The starting design was a 64-residue helical minibinder that rested its second and third helices against a bacterial HNH endonuclease. All structures and changes in binding described here were computed, not measured.

Target sequence: MPKIKAVEKRIWDVEGFDVQFHQNGKDVRGDKQGVPQYGYERAAKNDMTVSEWRDTRFHNSYPGYQVEVLDGDGAFVHGGTKLGTVRDTYEE

Starting binder: SVQGLSPAQLERAAERLLRRMRRRRDRYSAEDIRAMAHALRPFRRYGSERAARHLRRKVARYGQ

Predicted starting complex, target first:
């Protein structure tokens, strides 16, 4: 099973945004093992919200964890923000 | 221009700039410093061209 940092890299590669895994209110160490690999191969649609992505793709894969999505300036993204908007912050 | 820098050169330029920004809080907001520092995270962790382009933009923006 991959490390958290490998899953975060896979999410970057597939979805186009940075994330932080959290557990028990804390950032999870990137070296922690024992999570499944991120199984999606194509980016979620731009009009999906961060909350929808979190509650579907992320939760289905990692139900024991929480996640923060980061924009291109390093801010945690509100759940109502569309994924396309988040992706755009890495291109401006 | 940062366009011609190797990945190693880009990382060094970004680190030097970030150190300067942290010394010059009279010129750089905490938000600017966080944005610059954060651009290094996907660059170092993921190594993708997209992360490198993002870092180059931040270095160009704050390196003026």
């Amino acid at each position: 099973m991959p490390k958290i940092k490998a899953v975060e890299k896979r999410i970057w590669d597939v979805e186009g945004f940075d994330v932080q895994f959290h557990q028990n209110g804390k950032d999870v160490r990137g070296d922690k093992q024992g999570v499944p690999q991120y199984g999606y191969e194509r980016a979620a649609k731009n009009d999906m919200t961060v909350s929808e992505w979190r509650d579907t793709r992320f939760h289905n894969s990692y139900p024991g964890y929480q996640v923060e999505v980061l924009d291109g300036d390093g801010a945690f993204v509100h759940g109502g923000t569309k994924l396309g908007t988040v992706r755009d912050t890495y291109e401006e | 221009s940062v366009q011609g820098l190797s990945p190693a050169q880009l990382e060094r330029a970004a680190e030097r700039l970030l150190r300067r920004m942290r010394r010059r809080r009279d010129r750089y907001s905490a938000e600017d410093i966080r944005a610059m520092a954060h651009a290094l995270r996907p660059f170092r962790r993921y190594g993708s061209e997209r992360a490198a382009r993002h870092l180059r933009r931040k270095v160009a923006r704050y390196g003026q």

Binder residues Pro42, Tyr46, Ser48, Arg50 and Ala51 gathered around the target's Trp12, while Ala35, His38 and His54 met the target loop running from Leu70 to Gly74. The binder's Arg41, Arg45, Arg50, Arg57 and Lys58 formed salt bridges with acidic target side chains. A script made each candidate by swapping residues in the best design so far, called the parent.

## Candidate 1: Tyr46→Arg

With Tyr46→Arg, predicted binding came out far weaker than for the parent. On helix 2, the tyrosine had lain against the target's Glu8, Lys9, Trp12 and Asp18 and hydrogen-bonded to Asp18. The variant could not be placed reliably, so its contacts were unknown. A flexible, charged chain probably made a poor substitute for the ring, and the swap was dropped.

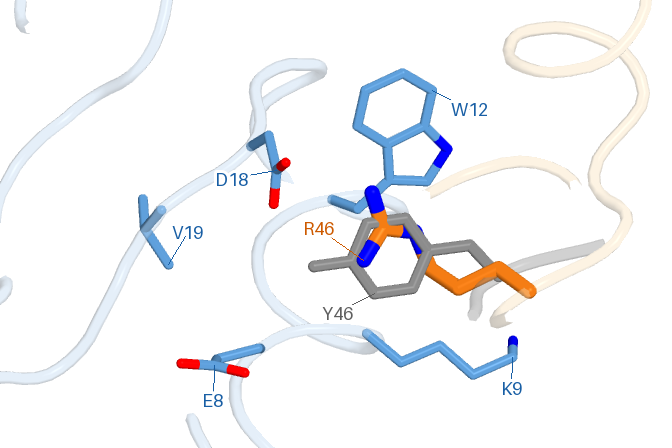
Tyr46→Arg overlaid on the parent's pose, with the old side chain gray, the new one orange, and target residues including Glu8, Lys9, Trp12 and Asp18 blue. Only one of the repeated predictions is pictured each time, with dashes for its possible hydrogen bonds; the text goes by what most predictions agree on, which may be fewer bonds.

## Candidate 2: Ala35→Arg and His38→Phe

The computed verdict on Ala35→Arg with His38→Phe was improved binding. Both sites lay on helix 2. Alanine had simply touched the target's Asp73, whereas arginine added a salt bridge to it. Phenylalanine kept histidine's contacts with target Leu70, Asp73 and Gly74 and also reached Gly72, though binder Arg41 stopped resting against target Asp18. Charge pairing or a nonpolar ring covering the loop could each have helped. This candidate became the parent.

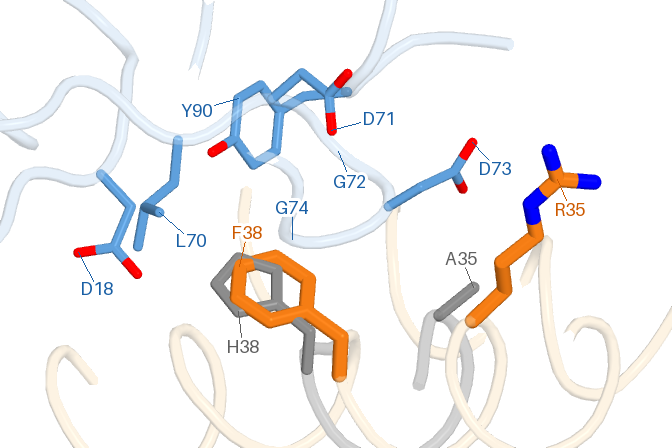
Ala35→Arg and His38→Phe beside the target's Leu70 to Gly74 loop, Asp18 and Tyr90.

## Candidate 3: Arg35→Thr and Ala51→Thr

Together, Arg35→Thr and Ala51→Thr sharply reduced predicted affinity. Thr35 still touched target Asp73 but could form no salt bridge. On helix 3, Thr51 pressed against target Trp12, which alanine had only grazed. Binder Phe38 also lost target Gly72 and Asp73, and binder Pro42 lost Trp12. Lost charge, crowding by a branched side chain, or both may have been responsible. Neither swap was kept.

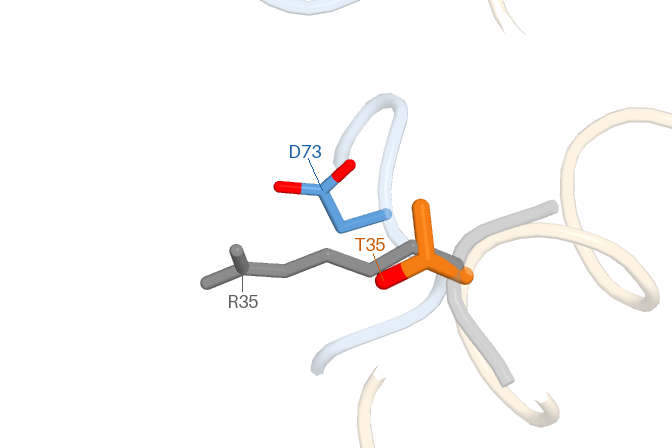
Arg35→Thr next to the target's Asp73.

## Candidate 4: Pro42→Leu

The Pro42→Leu variant's engagement with the target was predicted to intensify. Proline, on helix 2, had reached only the target's Trp12, while leucine also reached Asp18 and Tyr90. The larger hydrophobic side chain probably filled the space by those aromatic rings better, and leucine generally suits a helix. The gain came even though binder Arg41 lost its salt bridge to target Asp18 and its hydrogen bond to the backbone of target Val19. Leu42 joined Arg35 and Phe38 in the new parent.

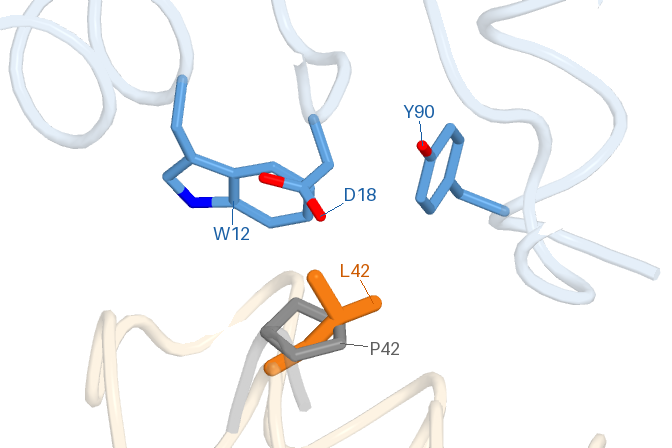
Pro42→Leu among the target's Trp12, Asp18 and Tyr90.

## Candidate 5: Ala51→Ser

From Ala51→Ser, essentially no effect on affinity was expected. Serine, like alanine, merely brushed the target's Trp12. Nearby gains and losses may have cancelled: for example, binder Arg35 gained a salt bridge to target Glu92, while binder Ser48 lost its hydrogen bond to Trp12. The parent stayed.

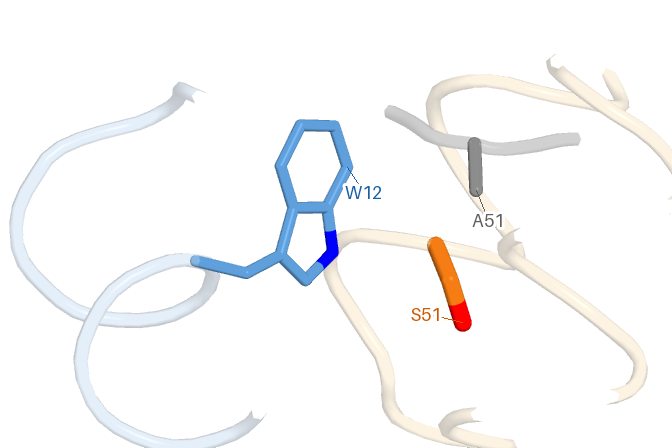
Ala51→Ser beside the target's Trp12.

## Candidate 6: Glu11→Asp and Glu31→Ser

Following Glu11→Asp and Glu31→Ser, the target was predicted to be bound about as well as by the parent. These binder positions, on helices 1 and 2, had no lasting contact with the target before or after, which probably explained the indifference. Neither swap was carried forward.

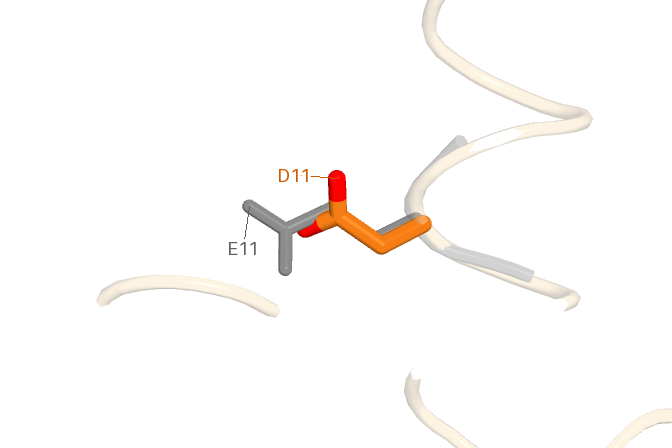
Glu11→Asp in the binder, with no target residue near enough to draw.

## Candidate 7: Ala51→Ser and Ala60→Glu

With Ala51→Ser and Ala60→Glu, modelled binding came out about equal to the parent's. Ser51 again skimmed target Trp12, and position 60, further along helix 3, stayed out of the interface. Among other shifts, binder Ser48 moved its hydrogen bond from target Trp12 to Asp13. A small side chain again seemed acceptable at position 51, but the parent was retained.

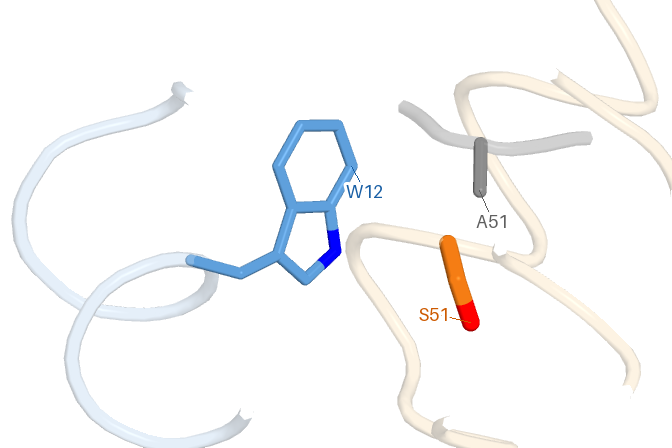
Ala51→Ser shown with the target's Trp12.

## Candidate 8: Arg57→Lys and Lys58→His

For Arg57→Lys with Lys58→His, the predicted verdict was worsened binding. On helix 3, Arg57 had leaned on target Glu91 and hydrogen-bonded to the backbone of Glu92. Lysine bonded to the backbone of both and leaned on Glu92. Lys58 had formed a salt bridge with target Asp73, which the shorter, mostly neutral histidine scarcely reached. That loss was a plausible cause, although neither swap was tested alone. Both were discarded.

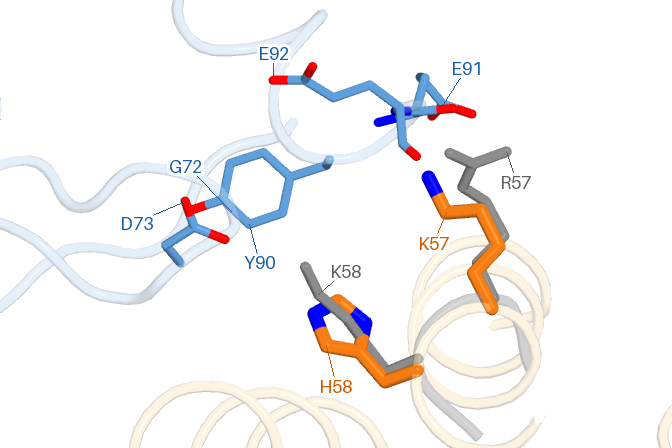
Arg57→Lys and Lys58→His near the target's Asp73, Glu91 and Glu92.

## Candidate 9: Arg50→Asn

The Arg50→Asn swap reduced computed affinity. From helix 3, arginine had lain along the target's Trp12 and Gly16, hydrogen-bonded to the backbones of Gly16 and Arg87, and paired with Glu91. Asparagine kept just a glancing touch on Trp12. It apparently lacked the reach and charge for this site, and the parent kept Arg50.

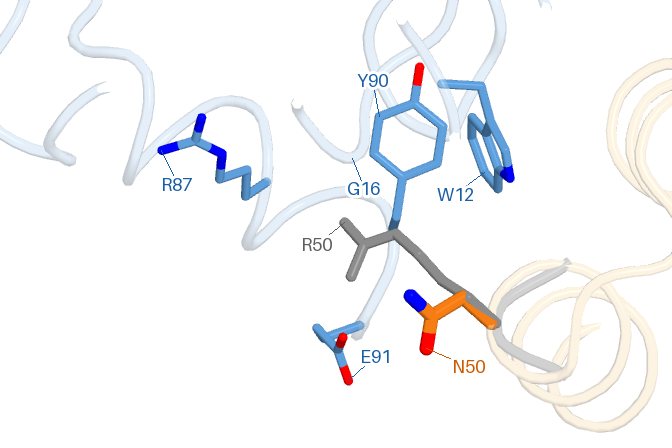
Arg50→Asn with the target's Trp12, Gly16, Arg87 and Glu91.

## Candidate 10: Tyr46→Trp and Arg50→Asp

With Tyr46→Trp and Arg50→Asp, engagement with the target was predicted to fade badly. No trustworthy placement emerged, so new contacts could not explain the result. Chemically, the swaps removed the tyrosine's hydrogen-bonding hydroxyl near target Asp18 and put a negative charge where arginine had paired with target Glu91. Either could have hurt, and the candidate was set aside.

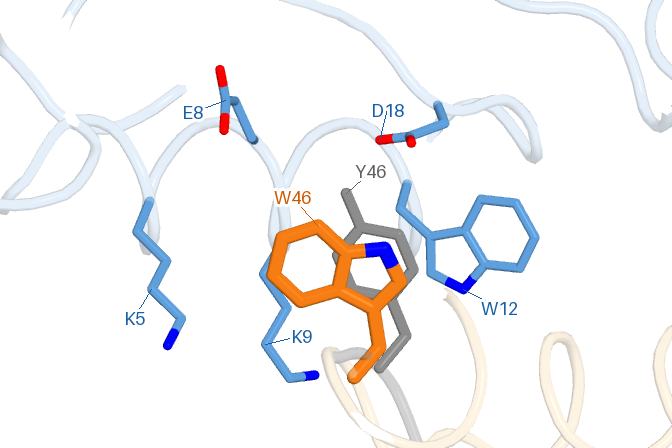
Tyr46→Trp with the target's Glu8, Lys9, Trp12 and Asp18.

## Candidate 11: Arg35→Ile and Arg50→Ala

The expected effect of Arg35→Ile and Arg50→Ala on affinity was detrimental. Isoleucine stayed against target Asp73 without the salt bridge. Alanine hardly reached target Trp12 and gave up arginine's links to Gly16, Arg87 and Glu91. A new hydrogen bond from binder Arg57 to the backbone of target Glu91 seemingly fell short of compensating, and the parent stood.

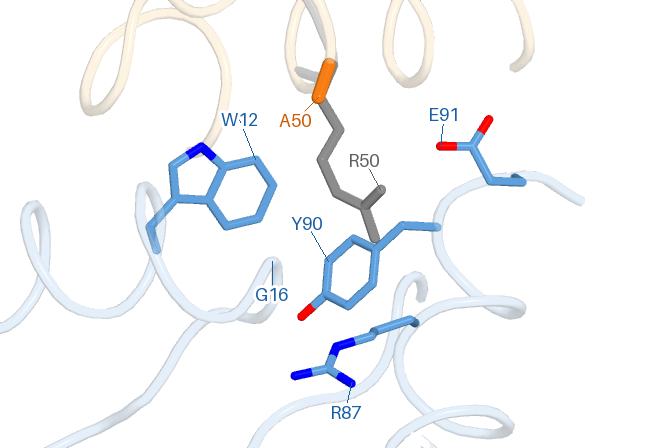
Arg50→Ala amid the target's Trp12, Gly16, Arg87 and Glu91.

## Candidate 12: Phe38→Glu and Arg41→Gly

After Phe38→Glu and Arg41→Gly, the target was predicted to be bound far worse than by the parent. Glutamate lost the ring's contacts with target Leu70 and Gly72 and brought a like charge close to Asp18. Binder Arg45 switched its salt bridge from target Glu8 to Asp18. Position 41 had no persistent contact before or after, but glycine may have loosened helix 2, compounding the likely repulsion. Both swaps were dropped.

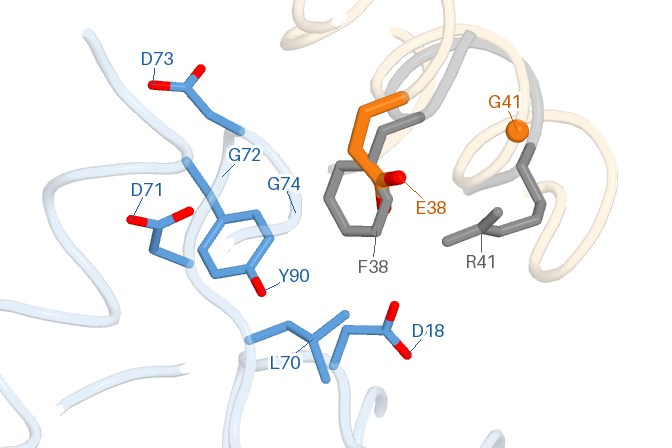
Phe38→Glu and Arg41→Gly by the target's Asp18 and Leu70 to Gly74 loop.

## Candidate 13: Tyr46→Trp

With Tyr46→Trp alone, predicted binding came out weaker than for the parent. Tryptophan kept the target's Lys9 and Trp12 and added Glu8, but lost both the contact and the hydrogen bond with Asp18. Binder Phe38 also lost touch with that aspartate. An aromatic ring alone thus seemed insufficient, and Tyr46 stayed.

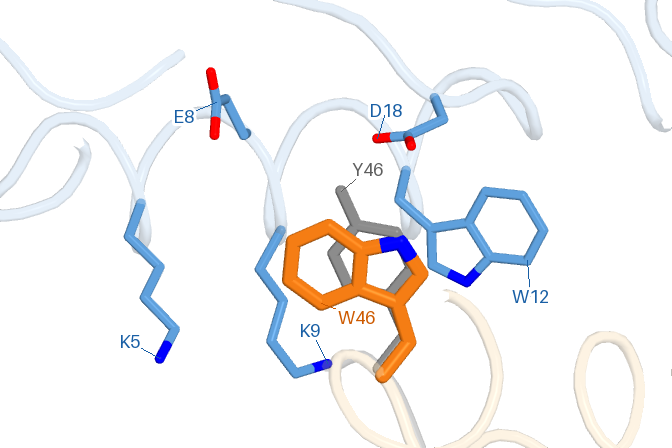
Tyr46→Trp near the target's Lys5, Glu8, Lys9, Trp12 and Asp18.

## Candidate 14: Tyr46→Trp and Arg57→His

The modelled verdict on Tyr46→Trp with Arg57→His was greatly worsened binding. Trp46 again lost target Asp18. His57 rested on target Glu92 but lacked arginine's hydrogen bond to that backbone and its contact with Glu91. Since Tyr46→Trp alone had cost less, the shorter side chain at position 57 probably added to the damage. The parent was unchanged.

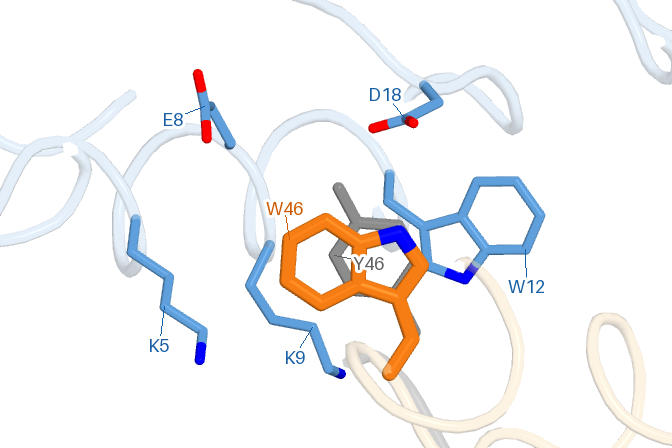
Tyr46→Trp alongside the target's Glu8, Lys9, Trp12 and Asp18.

## Candidate 15: Gln9→Glu

The binder's Gln9→Glu swap was about neutral for predicted affinity. Neither residue at this helix 1 position held a contact with the target, so the added charge was probably too distant to matter. It was not adopted.

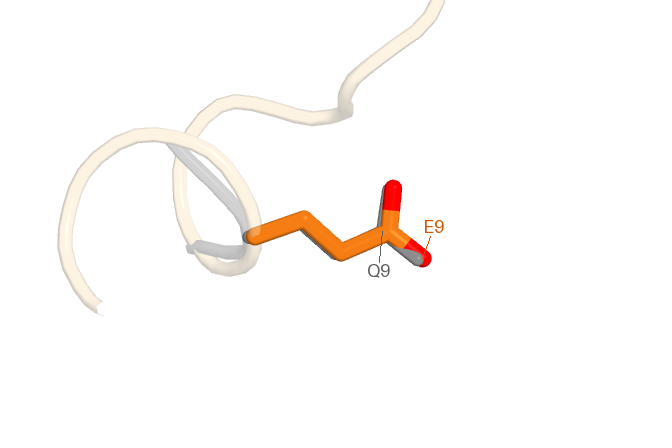
Gln9→Glu in the binder, too far from the target for any of its residues to appear.

## Candidate 16: Arg61→Lys

The Arg61→Lys variant's engagement with the target was predicted to remain steady. The swap preserved a positive charge late in helix 3, where neither side chain made a sustained contact. The parent again stayed.

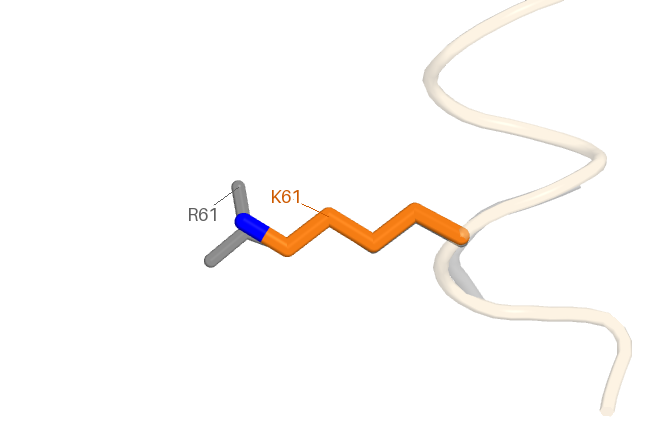
Arg61→Lys in the binder, with no target residue within drawing range.

## Candidate 17: Arg35→His and Arg50→Phe

The computed effect of Arg35→His and Arg50→Phe on affinity was strongly detrimental. Histidine touched target Asp73 but formed no salt bridge. Phenylalanine lay against target Trp12, Tyr90 and Glu91, yet lost arginine's backbone hydrogen bonds and its pairing with Glu91. Bulk apparently could not replace these polar interactions, though each swap's share was unresolved. Neither was kept.

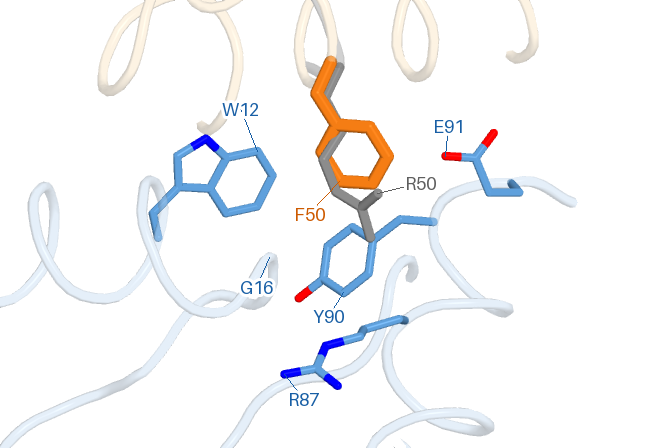
Arg50→Phe with the target's Trp12, Gly16, Arg87, Tyr90 and Glu91.

## The final design

The best design was candidate 4, which carried Ala35→Arg, His38→Phe and Pro42→Leu. It was predicted to bind better than the starting design, and its interface was modelled with confidence.

Final binder: SVQGLSPAQLERAAERLLRRMRRRRDRYSAEDIRRMAFALRLFRRYGSERAARHLRRKVARYGQ

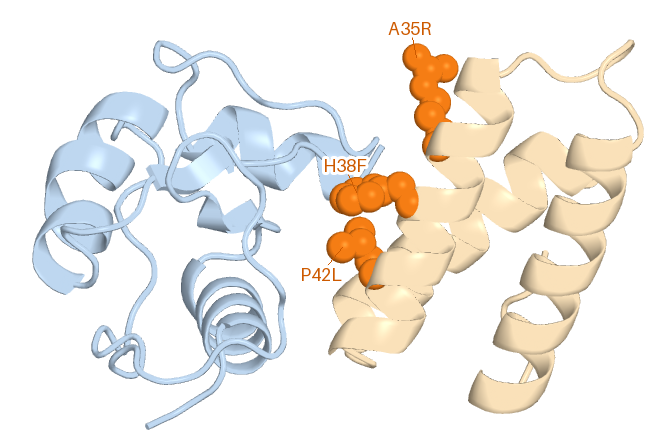
The final complex, with the target pale blue, the binder pale orange, and the changed side chains Arg35, Phe38 and Leu42 as orange spheres.

The predictions favored a nonpolar centre on the binder's helix 2: phenylalanine at 38 over the target's Leu70 to Gly74 loop, leucine at 42 against target Trp12 and Tyr90, and tyrosine at 46, touching Trp12 and hydrogen-bonding to target Asp18. Around that centre they favored long, positive side chains. The clearest case was binder Arg50, which reached both the target's backbone and Glu91. Evidence from paired swaps also supported binder Arg35 and Lys58 at target Asp73, and binder Arg57 at target Glu91 and Glu92.

Alanine or serine served at binder position 51, and the swaps tried at 9, 11, 31, 60 and 61 made little difference. The predictions argued against replacing Tyr46, even with tryptophan, against shortening or neutralizing the basic residues at 35, 50, 57 and 58, and, from paired swaps, against placing acidic side chains at 38 or 50, where they would face the target's own negative charges.